# Tuning a minibinder against a clostridial DUF86 domain-containing protein

The surface this binder covers is a mostly helical patch of a DUF86 domain-containing protein from Clostridia. It mixes aliphatic and aromatic side chains, which a binder can bury, with lysine, arginine and aspartate, which invite partners of opposite charge.

Target sequence: MDEKLLTQIRFLKKYLNLLKDMAQKSKKEYLEDFIYKGAVERYLQLAIECCINIGNRIISLEQFKYDLTPPETYAEVFEKLQKIGLIEENLSTKLKTMTQFRNKLVHVYWEIDDAVVYDILQNNLKDIEEFLKIAIKYVQSEGK

Starting minibinder, 69 residues: MLTKEERFELMLRHLFPEFSEEEIRRFVRRADRDPLAKILLRFFIDDFEEQFPQFREEAERLREALARQ

Here is the predicted structure of the unmutated complex.
């Protein structure tokens, strides 16, 4: 099994479990505590980065089988995974949107709307979890 | 010289320079009574060590202090 993939899967599991615990806080509790807000933003960023890193590694491992070029953007990572049939169009669209959100967290954090972050925490962890399950299945089939 | 709480506060000032001392202090005090805040401190220690490898020994001291709680 690929060590780089296993490492990113382990980190993604860890961050996703933490985010699920943080999602149990009410919107009022979330908005009232700036450290929890900062933690949610940080671990959402790290979880999305794990997804990108997993996707990049899979593309690298599959590049000769499917004649793939390296992605030039984070969104292109998920487009290529969709192209080879690893993820469906709906999940690809959700993950591409998350890369745009991640870019805002890193580059224009002053534009981040706390209500939008809370909405992602409540509604989009399932998309990350679906990708994690796909990655786990991929690693298990690759280890043969 | 530094108390356990002050050590965690120092770590958080490095990780979250945009937050006030009062916000940081309030969070550290909460960790005694909030299991999620305690779990978050463990994650923050990992981030602290990664972003500031010169503080590796302090990160280990923080882990030890957190485990005794």
């Amino acid at each position: 099994m690929d060590e780089k993939l296993l490492t990113q899967i382990r980190f993604l599991k860890k961050y996703l479990n933490l985010l699920k615990d943080m999602a149990q806080k009410s919107k009022k509790e979330y908005l009232e505590d700036f450290i929890y807000k900062g933690a949610v933003e940080r671990y959402l960023q790290l979880a999305i980065e794990c997804c990108i890193n997993i996707g990049n590694r899979i593309i690298s491992l599959e590049q000769f089988k499917y004649d793939l070029t390296p992605p030039e953007t984070y969104a292109e990572v998920f487009e290529k995974l969709q192209k080879i049939g690893l993820i469906e169009e709906n999940l690809s669209t959700k993950l591409k949107t998350m890369t745009q959100f991640r870019n805002k967290l890193v580059h224009v954090y002053w534009e981040i709307d706390d209500a939008v972050v809370y909405d992602i925490l409540q509604n989009n962890l399932k998309d990350i979890e679906e990708f994690l399950k796909i990655a786990i299945k991929y690693v298990q089939s690759e280890g043969k | 010289m530094l108390t356990k709480e002050e050590r965690f506060e120092l770590m958080l000032r490095h990780l979250f320079p945009e937050f006030s001392e009062e916000e940081i202090r309030r969070f550290v005090r909460r960790a005694d009574r909030d299991p999620l805040a305690k779990i978050l401190l463990r994650f923050f220690i990992d981030d602290f060590e990664e972003q500031f490898p010169q503080f590796r020994e302090e990160a280990e001291r923080l882990r030890e202090a957190l485990a005794r709680q």

In the starting design, helix 3 lays L36, L40, F43 and F44 across target L18, M22, A39 and their neighbors. Binder F19, in a loop, joins E23 and F27 of helix 2 around target F34 and I35. Salt bridges link binder R30, D34, D46 and D47 to target D33, K25, K14 and R42, respectively.

Every structure and every effect on binding here is computed from a model of the complex rather than measured. Each mutant is built on, and compared with, the best design so far, called the working design.

## 1. F27L + F44L

If you make F27L + F44L in this binder, predicted binding goes down. F27 in helix 2 and F44 in helix 3 both rest against target I35, and F44 also reaches target A39. Leucine is still hydrophobic but offers less surface, which may leave this patch poorly covered. The mutant cannot be placed reliably on the target, so its contacts are unknown, and the starting design remains the working design.

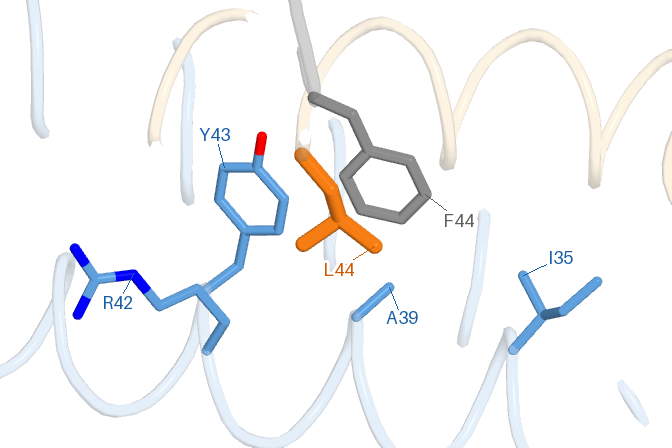
Binder F44L, with the old side chain in gray, the new one in orange, and target I35, A39, R42 and Y43 in blue. In every panel, a dashed line is a polar contact in that particular model; a bond that most other predictions lack is treated as absent in the text.

## 2. F27Y + D46L

Under F27Y + D46L, the computed affinity moves downward. Tyrosine adds a hydroxyl to the ring lying against target I35, while leucine in helix 3 removes the charge that pairs with target K14. Either could be costly, but the model finds no dependable binding arrangement to inspect. Neither mutation is kept.

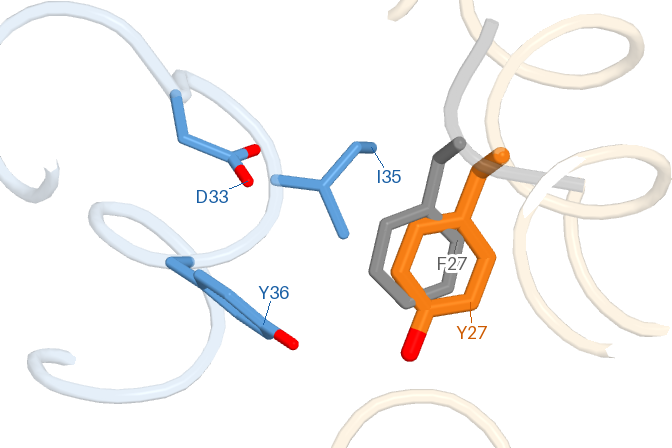
Binder F27Y beside target D33, I35 and Y36.

## 3. L40I

Engagement of the target by the L40I variant is predicted to intensify. Leucine at this helix 3 position touches target L18, M22 and A39. Isoleucine keeps target M22 and trades the others for target Y36. Elsewhere, binder D47 loses its close packing against target R42 but retains the salt bridge.

Leucine and isoleucine are the same size, so the gain probably comes from shape: branching nearer the backbone seems to suit the space by target M22 and Y36. L40I enters the working design.

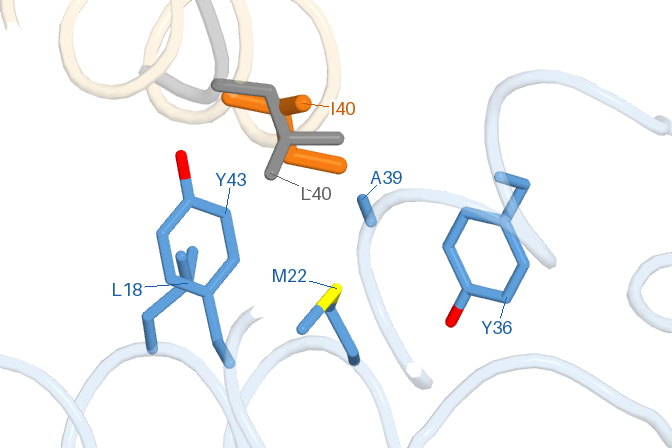
Binder L40I among target L18, M22, Y36, A39 and Y43.

## 4. F27V + D47Y

F27V + D47Y is strongly unfavorable for predicted binding. Valine has much less reach than the ring that covers target I35. In helix 3, D47 forms a salt bridge with target R42 and a hydrogen bond to target Y43, a pairing that a bulky, neutral tyrosine cannot reproduce. No trustworthy complex emerges, the blame cannot be divided, and both mutations are dropped.

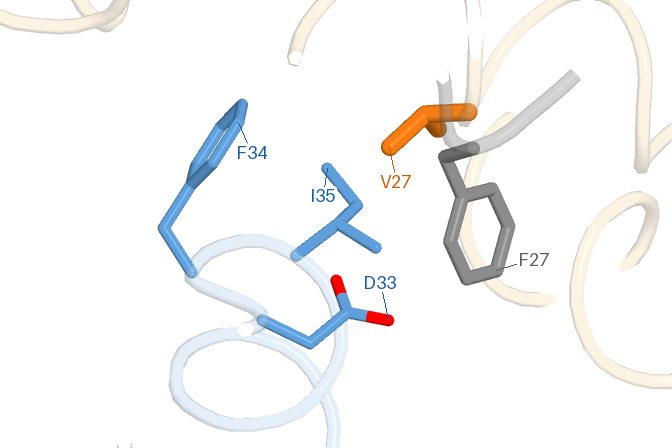
Binder F27V near target D33, F34 and I35.

## 5. E23N

The E23N variant is expected to bind the target about equally well. Glutamate in helix 2 leans on target F34, and asparagine does the same. This contact apparently needs neither the negative charge nor the longer side chain. With no gain, the working design keeps E23.

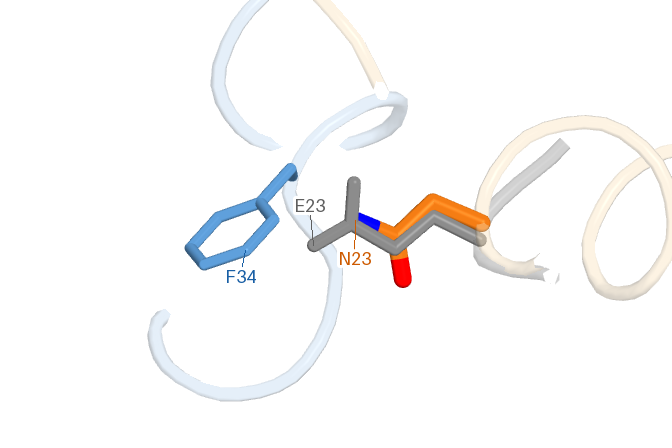
Binder E23N next to target F34.

## 6. L36F + F43I

Make L36F + F43I, and modelled binding goes down sharply. Both positions are in helix 3, where L36 fits against target D21, M22 and K25, and F43 spreads over target K14, Y15, L18 and Y43. A ring may crowd the first site while isoleucine underfills the second, although the mutant's position is too uncertain to check either idea. The working design is unchanged.

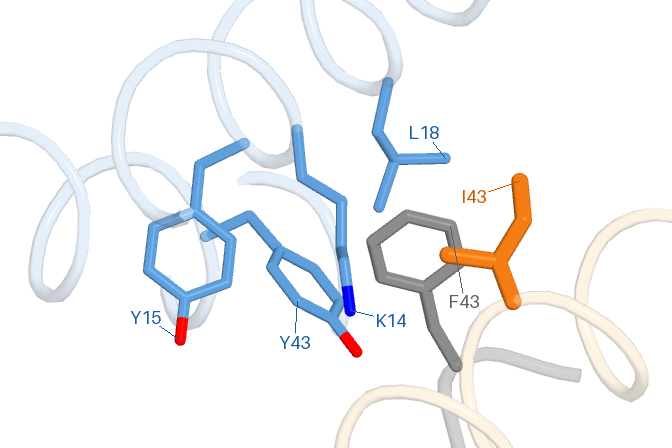
Binder F43I with target K14, Y15, L18 and Y43.

## 7. F19M + D34L

Under F19M + D34L, predicted affinity moves far downward. These loop residues do different jobs: binder F19 covers target F34 and I35, and binder D34 pairs with target K25. Methionine preserves hydrophobic character, whereas leucine cannot form a salt bridge. That makes D34L the chemical suspect, but the mutations arrive together and yield no reliable model of the complex. Both are discarded.

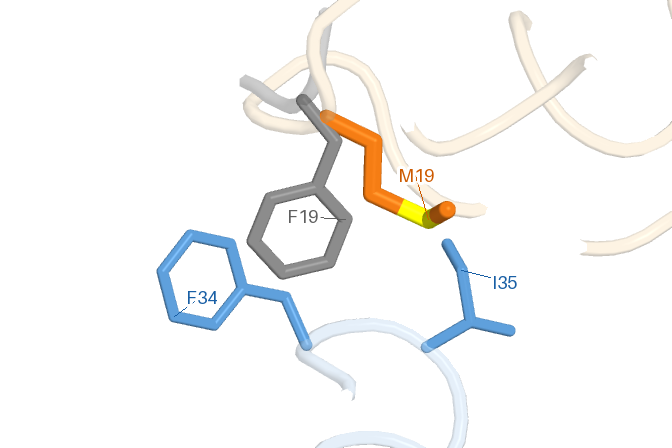
Binder F19M near target F34 and I35, with the mutant overlaid on the earlier design's pose.

## 8. I40F

Computed engagement of the target wanes steeply with I40F, and the binder no longer settles into a well-defined position. This is a single mutation, so the loss belongs to position 40. Isoleucine nestles against target M22 and Y36, and a rigid aromatic ring is probably too large for that space. More hydrophobic surface helps only where it fits, and I40 stays.

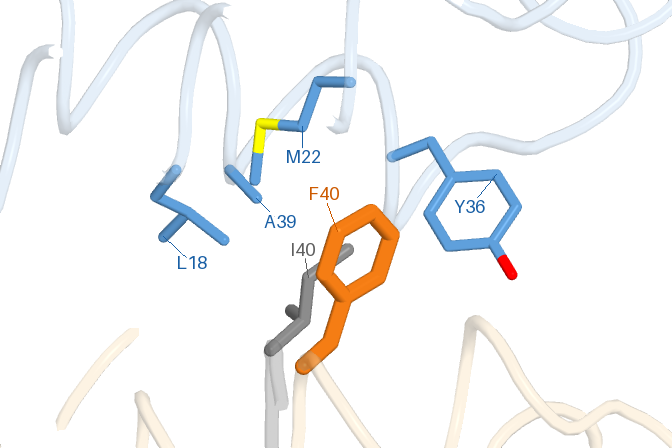
Binder I40F among target L18, M22, Y36 and A39.

## 9. E23I + D46Y

E23I + D46Y is predicted to be unfavorable for binding. Isoleucine keeps the contact with target F34 and adds target I35. Binder D46 only grazes target K14 in the working design, and the tyrosine replacing it lies against target F11. These look like gains, so the contacts do not explain the loss. The pair is not carried forward.

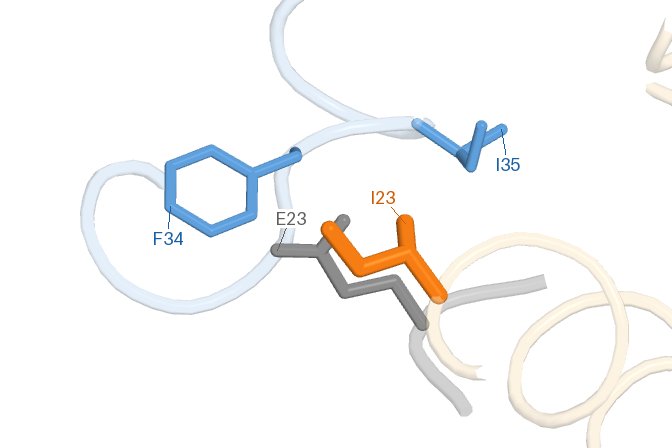
Binder E23I beside target F34 and I35.

## 10. F19M + I40M

The F19M + I40M variant is expected to bind the target less well. Each methionine keeps its predecessor's partners: target F34 and I35 for position 19, and target M22 and Y36 for position 40. The cost may lie in ordering more flexible side chains, though the contacts do not show a cause.

The working design stays as it is. Still, F19M is compatible with a defined complex here, which adds to the suspicion of D34L in mutant 7.

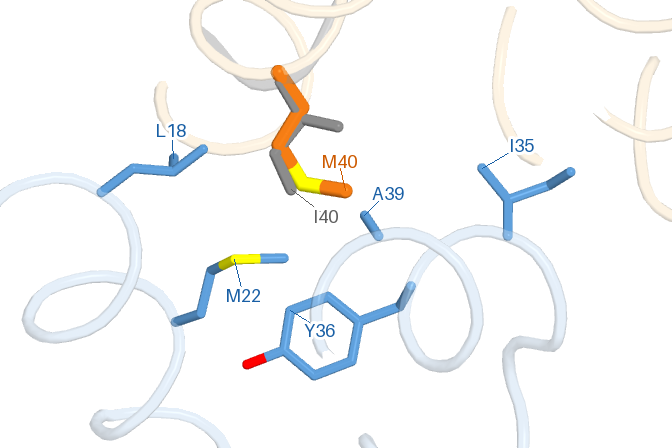
Binder I40M with target L18, M22, I35, Y36 and A39.

## 11. R26Q + I40V

If you make R26Q + I40V, predicted binding falls a long way, and the model cannot place the binder with confidence. R26 in helix 2 has no consistent target partner, while valine shortens the side chain that meets target M22 and Y36. Underfilling that site is a plausible cause, but losing the arginine could also matter indirectly. Neither mutation is retained.

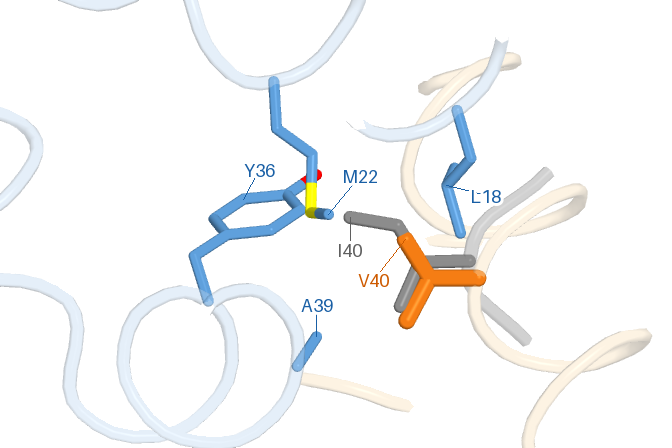
Binder I40V among target L18, M22, Y36 and A39.

## 12. L36W + Q51W

Under L36W + Q51W, the modelled affinity drops steeply. In helix 3, L36 sits against target D21, M22 and K25, while Q51 just brushes target R42. No credible arrangement is found for the mutant, and it is set aside. As in mutant 6, an aromatic residue at position 36 accompanies a large loss, which hints at limited room, although neither case tests it alone.

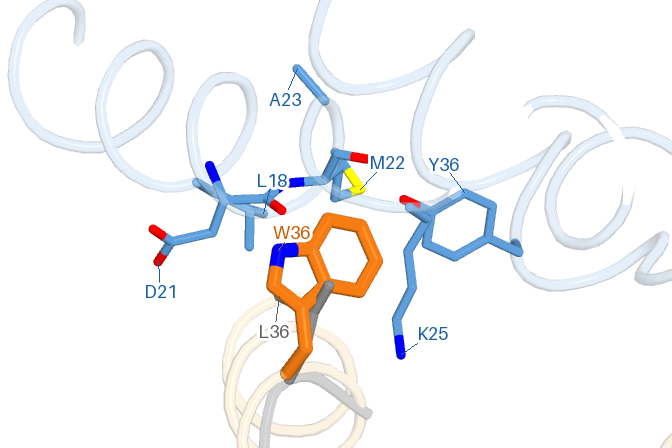
Binder L36W, overlaid on the earlier design's pose, near target D21, M22, K25 and Y36.

## 13. F16W + R30H

Engagement of the target by the F16W + R30H variant is predicted to wane. In the working design, loop residue F16 touches target I35, and tryptophan instead meets target G38 and R42. In helix 2, R30 forms a salt bridge with target D33, whereas the shorter, mostly neutral histidine finds no lasting partner. The lost charge pair is a reasonable explanation, though the shifted ring may contribute. Both mutations are left behind.

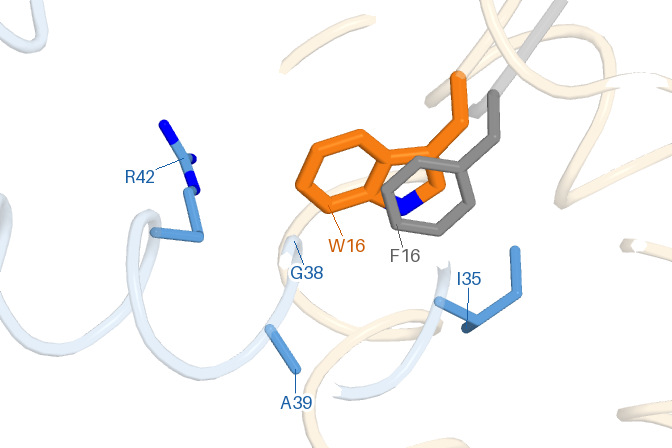
Binder F16W near target I35, G38, A39 and R42.

## 14. F19V + F44M

F19V + F44M is strongly favorable for predicted binding. Valine in the loop keeps contact with target F34 and I35 using a much smaller side chain. In helix 3, F44 lies against target I35, A39 and Y43. Its replacement, methionine, stays on target A39 and makes a backbone hydrogen bond with target Y43.

Either ring might have been an awkward fit, and this mutant alone cannot say which change matters. Both enter the working design.

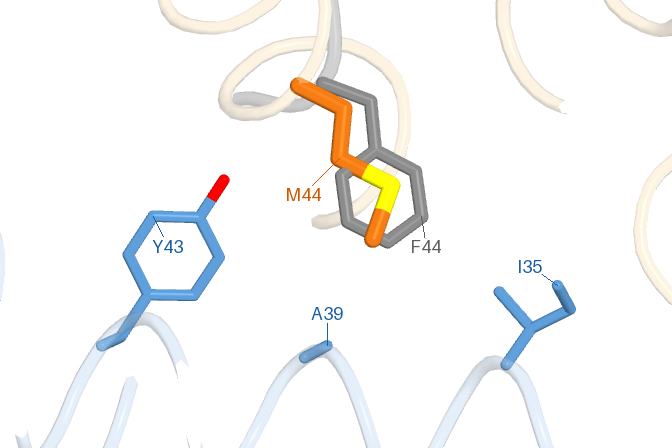
Binder F44M beside target I35, A39 and Y43.

## 15. M44F

The M44F variant binds about equally well, according to the prediction. Phenylalanine regains its packing against target I35, A39 and Y43, and the backbone hydrogen bond disappears.

This reversion isolates F19V. Since the benefit survives without methionine, the large gain in mutant 14 traces mainly to position 19, where a smaller residue perhaps lets the loop sit more comfortably against target F34 and I35. The working design keeps M44.

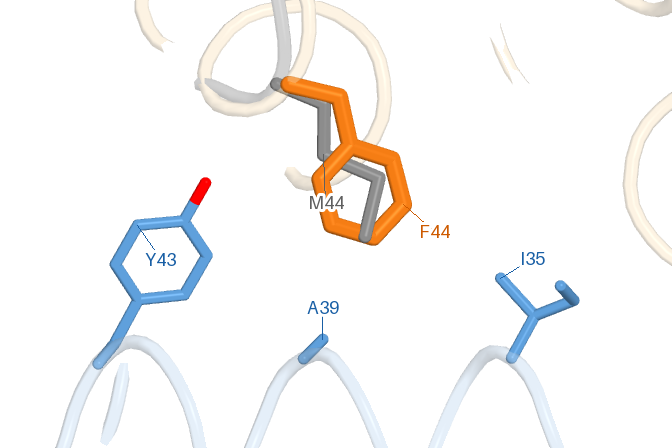
Binder M44F beside target I35, A39 and Y43.

## 16. V19I + D34Q

Make V19I + D34Q, and computed binding goes down markedly. Isoleucine touches target F34 and I35 just as valine does, but glutamine loses the salt bridge from binder D34 to target K25. Binder R30 also ceases to sit near the like charge of target K25, a relief that evidently does not compensate.

Both mutants lacking D34 fare very poorly, suggesting that its charge matters, although added bulk at position 19 may share the blame here. The pair is rejected.

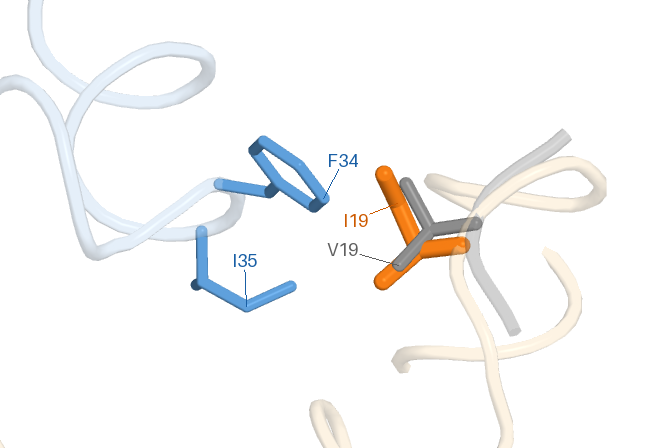
Binder V19I next to target F34 and I35.

## 17. V19A + E23N

Under V19A + E23N, predicted affinity moves upward. Alanine keeps target F34 but lets go of target I35, and asparagine maintains its own contact with target F34. The new interactions appear farther along helix 2: binder R26 hydrogen-bonds to the backbone of target E32, and binder F27 and R30 both meet target Y36.

Trimming these side chains may let the helix settle closer. E23N was neutral in an earlier background, which points toward V19A without excluding a joint effect. Both join the working design.

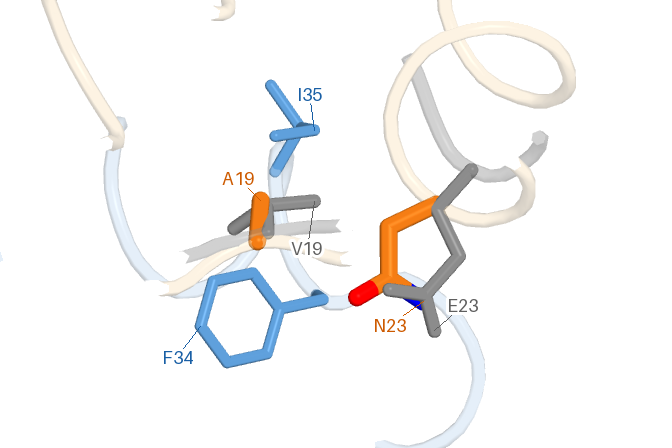
Binder V19A + E23N with target F34 and I35.

## 18. R30Q + Q51V

Modelled engagement of the target wanes in the R30Q + Q51V variant. R30 pairs with target D33 and lies along target Y36, at the price of sitting near positively charged target K25. Glutamine only skims target K25 and D33, and valine at position 51 gives up a faint contact with target R42.

Binder F27 also loses target Y36, and binder L36 loses target K25. The arginine may therefore help seat its neighbors, though its effect is not isolated. Neither mutation is adopted.

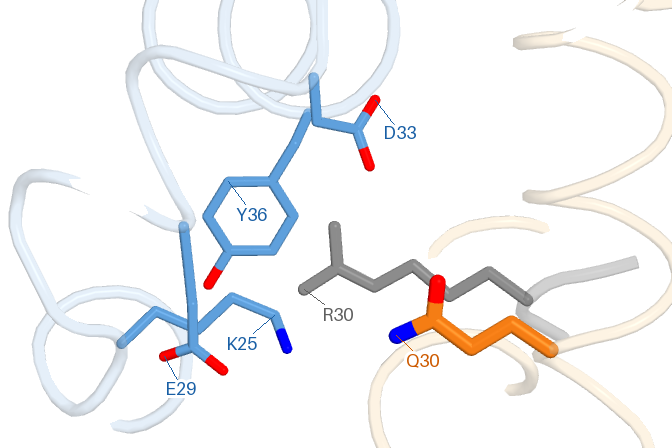
Binder R30Q among target K25, E29, D33 and Y36.

## 19. F27H + F43Y

F27H + F43Y is predicted to be highly unfavorable for binding. Binder F27 covers target I35 and Y36, and binder F43 lies among target K14, Y15, L18 and Y43. Both replacements keep a ring but add polar atoms, which are costly to bury without hydrogen-bond partners. That explanation remains an inference, because the mutant has no convincing bound structure. Both phenylalanines stay.

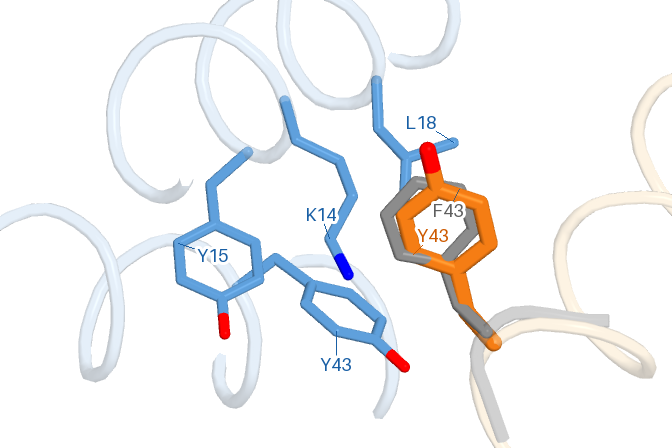
Binder F43Y with target K14, Y15, L18 and Y43.

## What this target wants from a binder

The best design overall is mutant 17, which carries F19A + E23N + L40I + F44M relative to the start. It is predicted to bind far better than the starting design, and its interface is modelled with confidence.

Final sequence: MLTKEERFELMLRHLFPEASEENIRRFVRRADRDPLAKIILRFMIDDFEEQFPQFREEAERLREALARQ

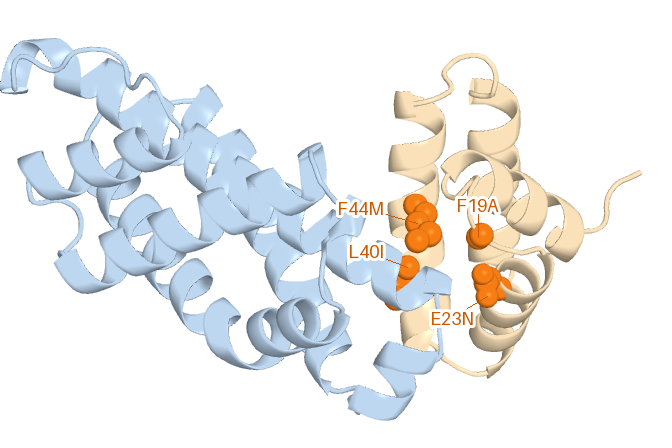
The whole final complex, with the target in pale blue, the binder in pale orange, and the side chains that differ from the start as orange spheres.

The predictions favor a hydrophobic center with carefully sized side chains. Binder position 40 does best with isoleucine against target M22 and Y36. Leucine is poorer and phenylalanine far poorer, while methionine and valine appear only in losing pairs. Position 19 favors a small residue beside target F34, with valine clearly ahead of phenylalanine and alanine present in the best design. Position 44 accepts methionine or phenylalanine, and position 23 accepts glutamate or asparagine.

Evidence from paired mutations, which is less direct, favors keeping binder F27 over target I35 and Y36, binder L36 by target M22, and binder F43 against target Y15 and L18. It also supports the surrounding charge pairs: binder R30 with target D33, binder D34 with target K25, and binder D47 with target R42.

The changes to avoid, on these predictions, are aromatic bulk at binder positions 36 and 40, smaller or more polar replacements for F27 and F43, and neutral substitutes for those charged residues.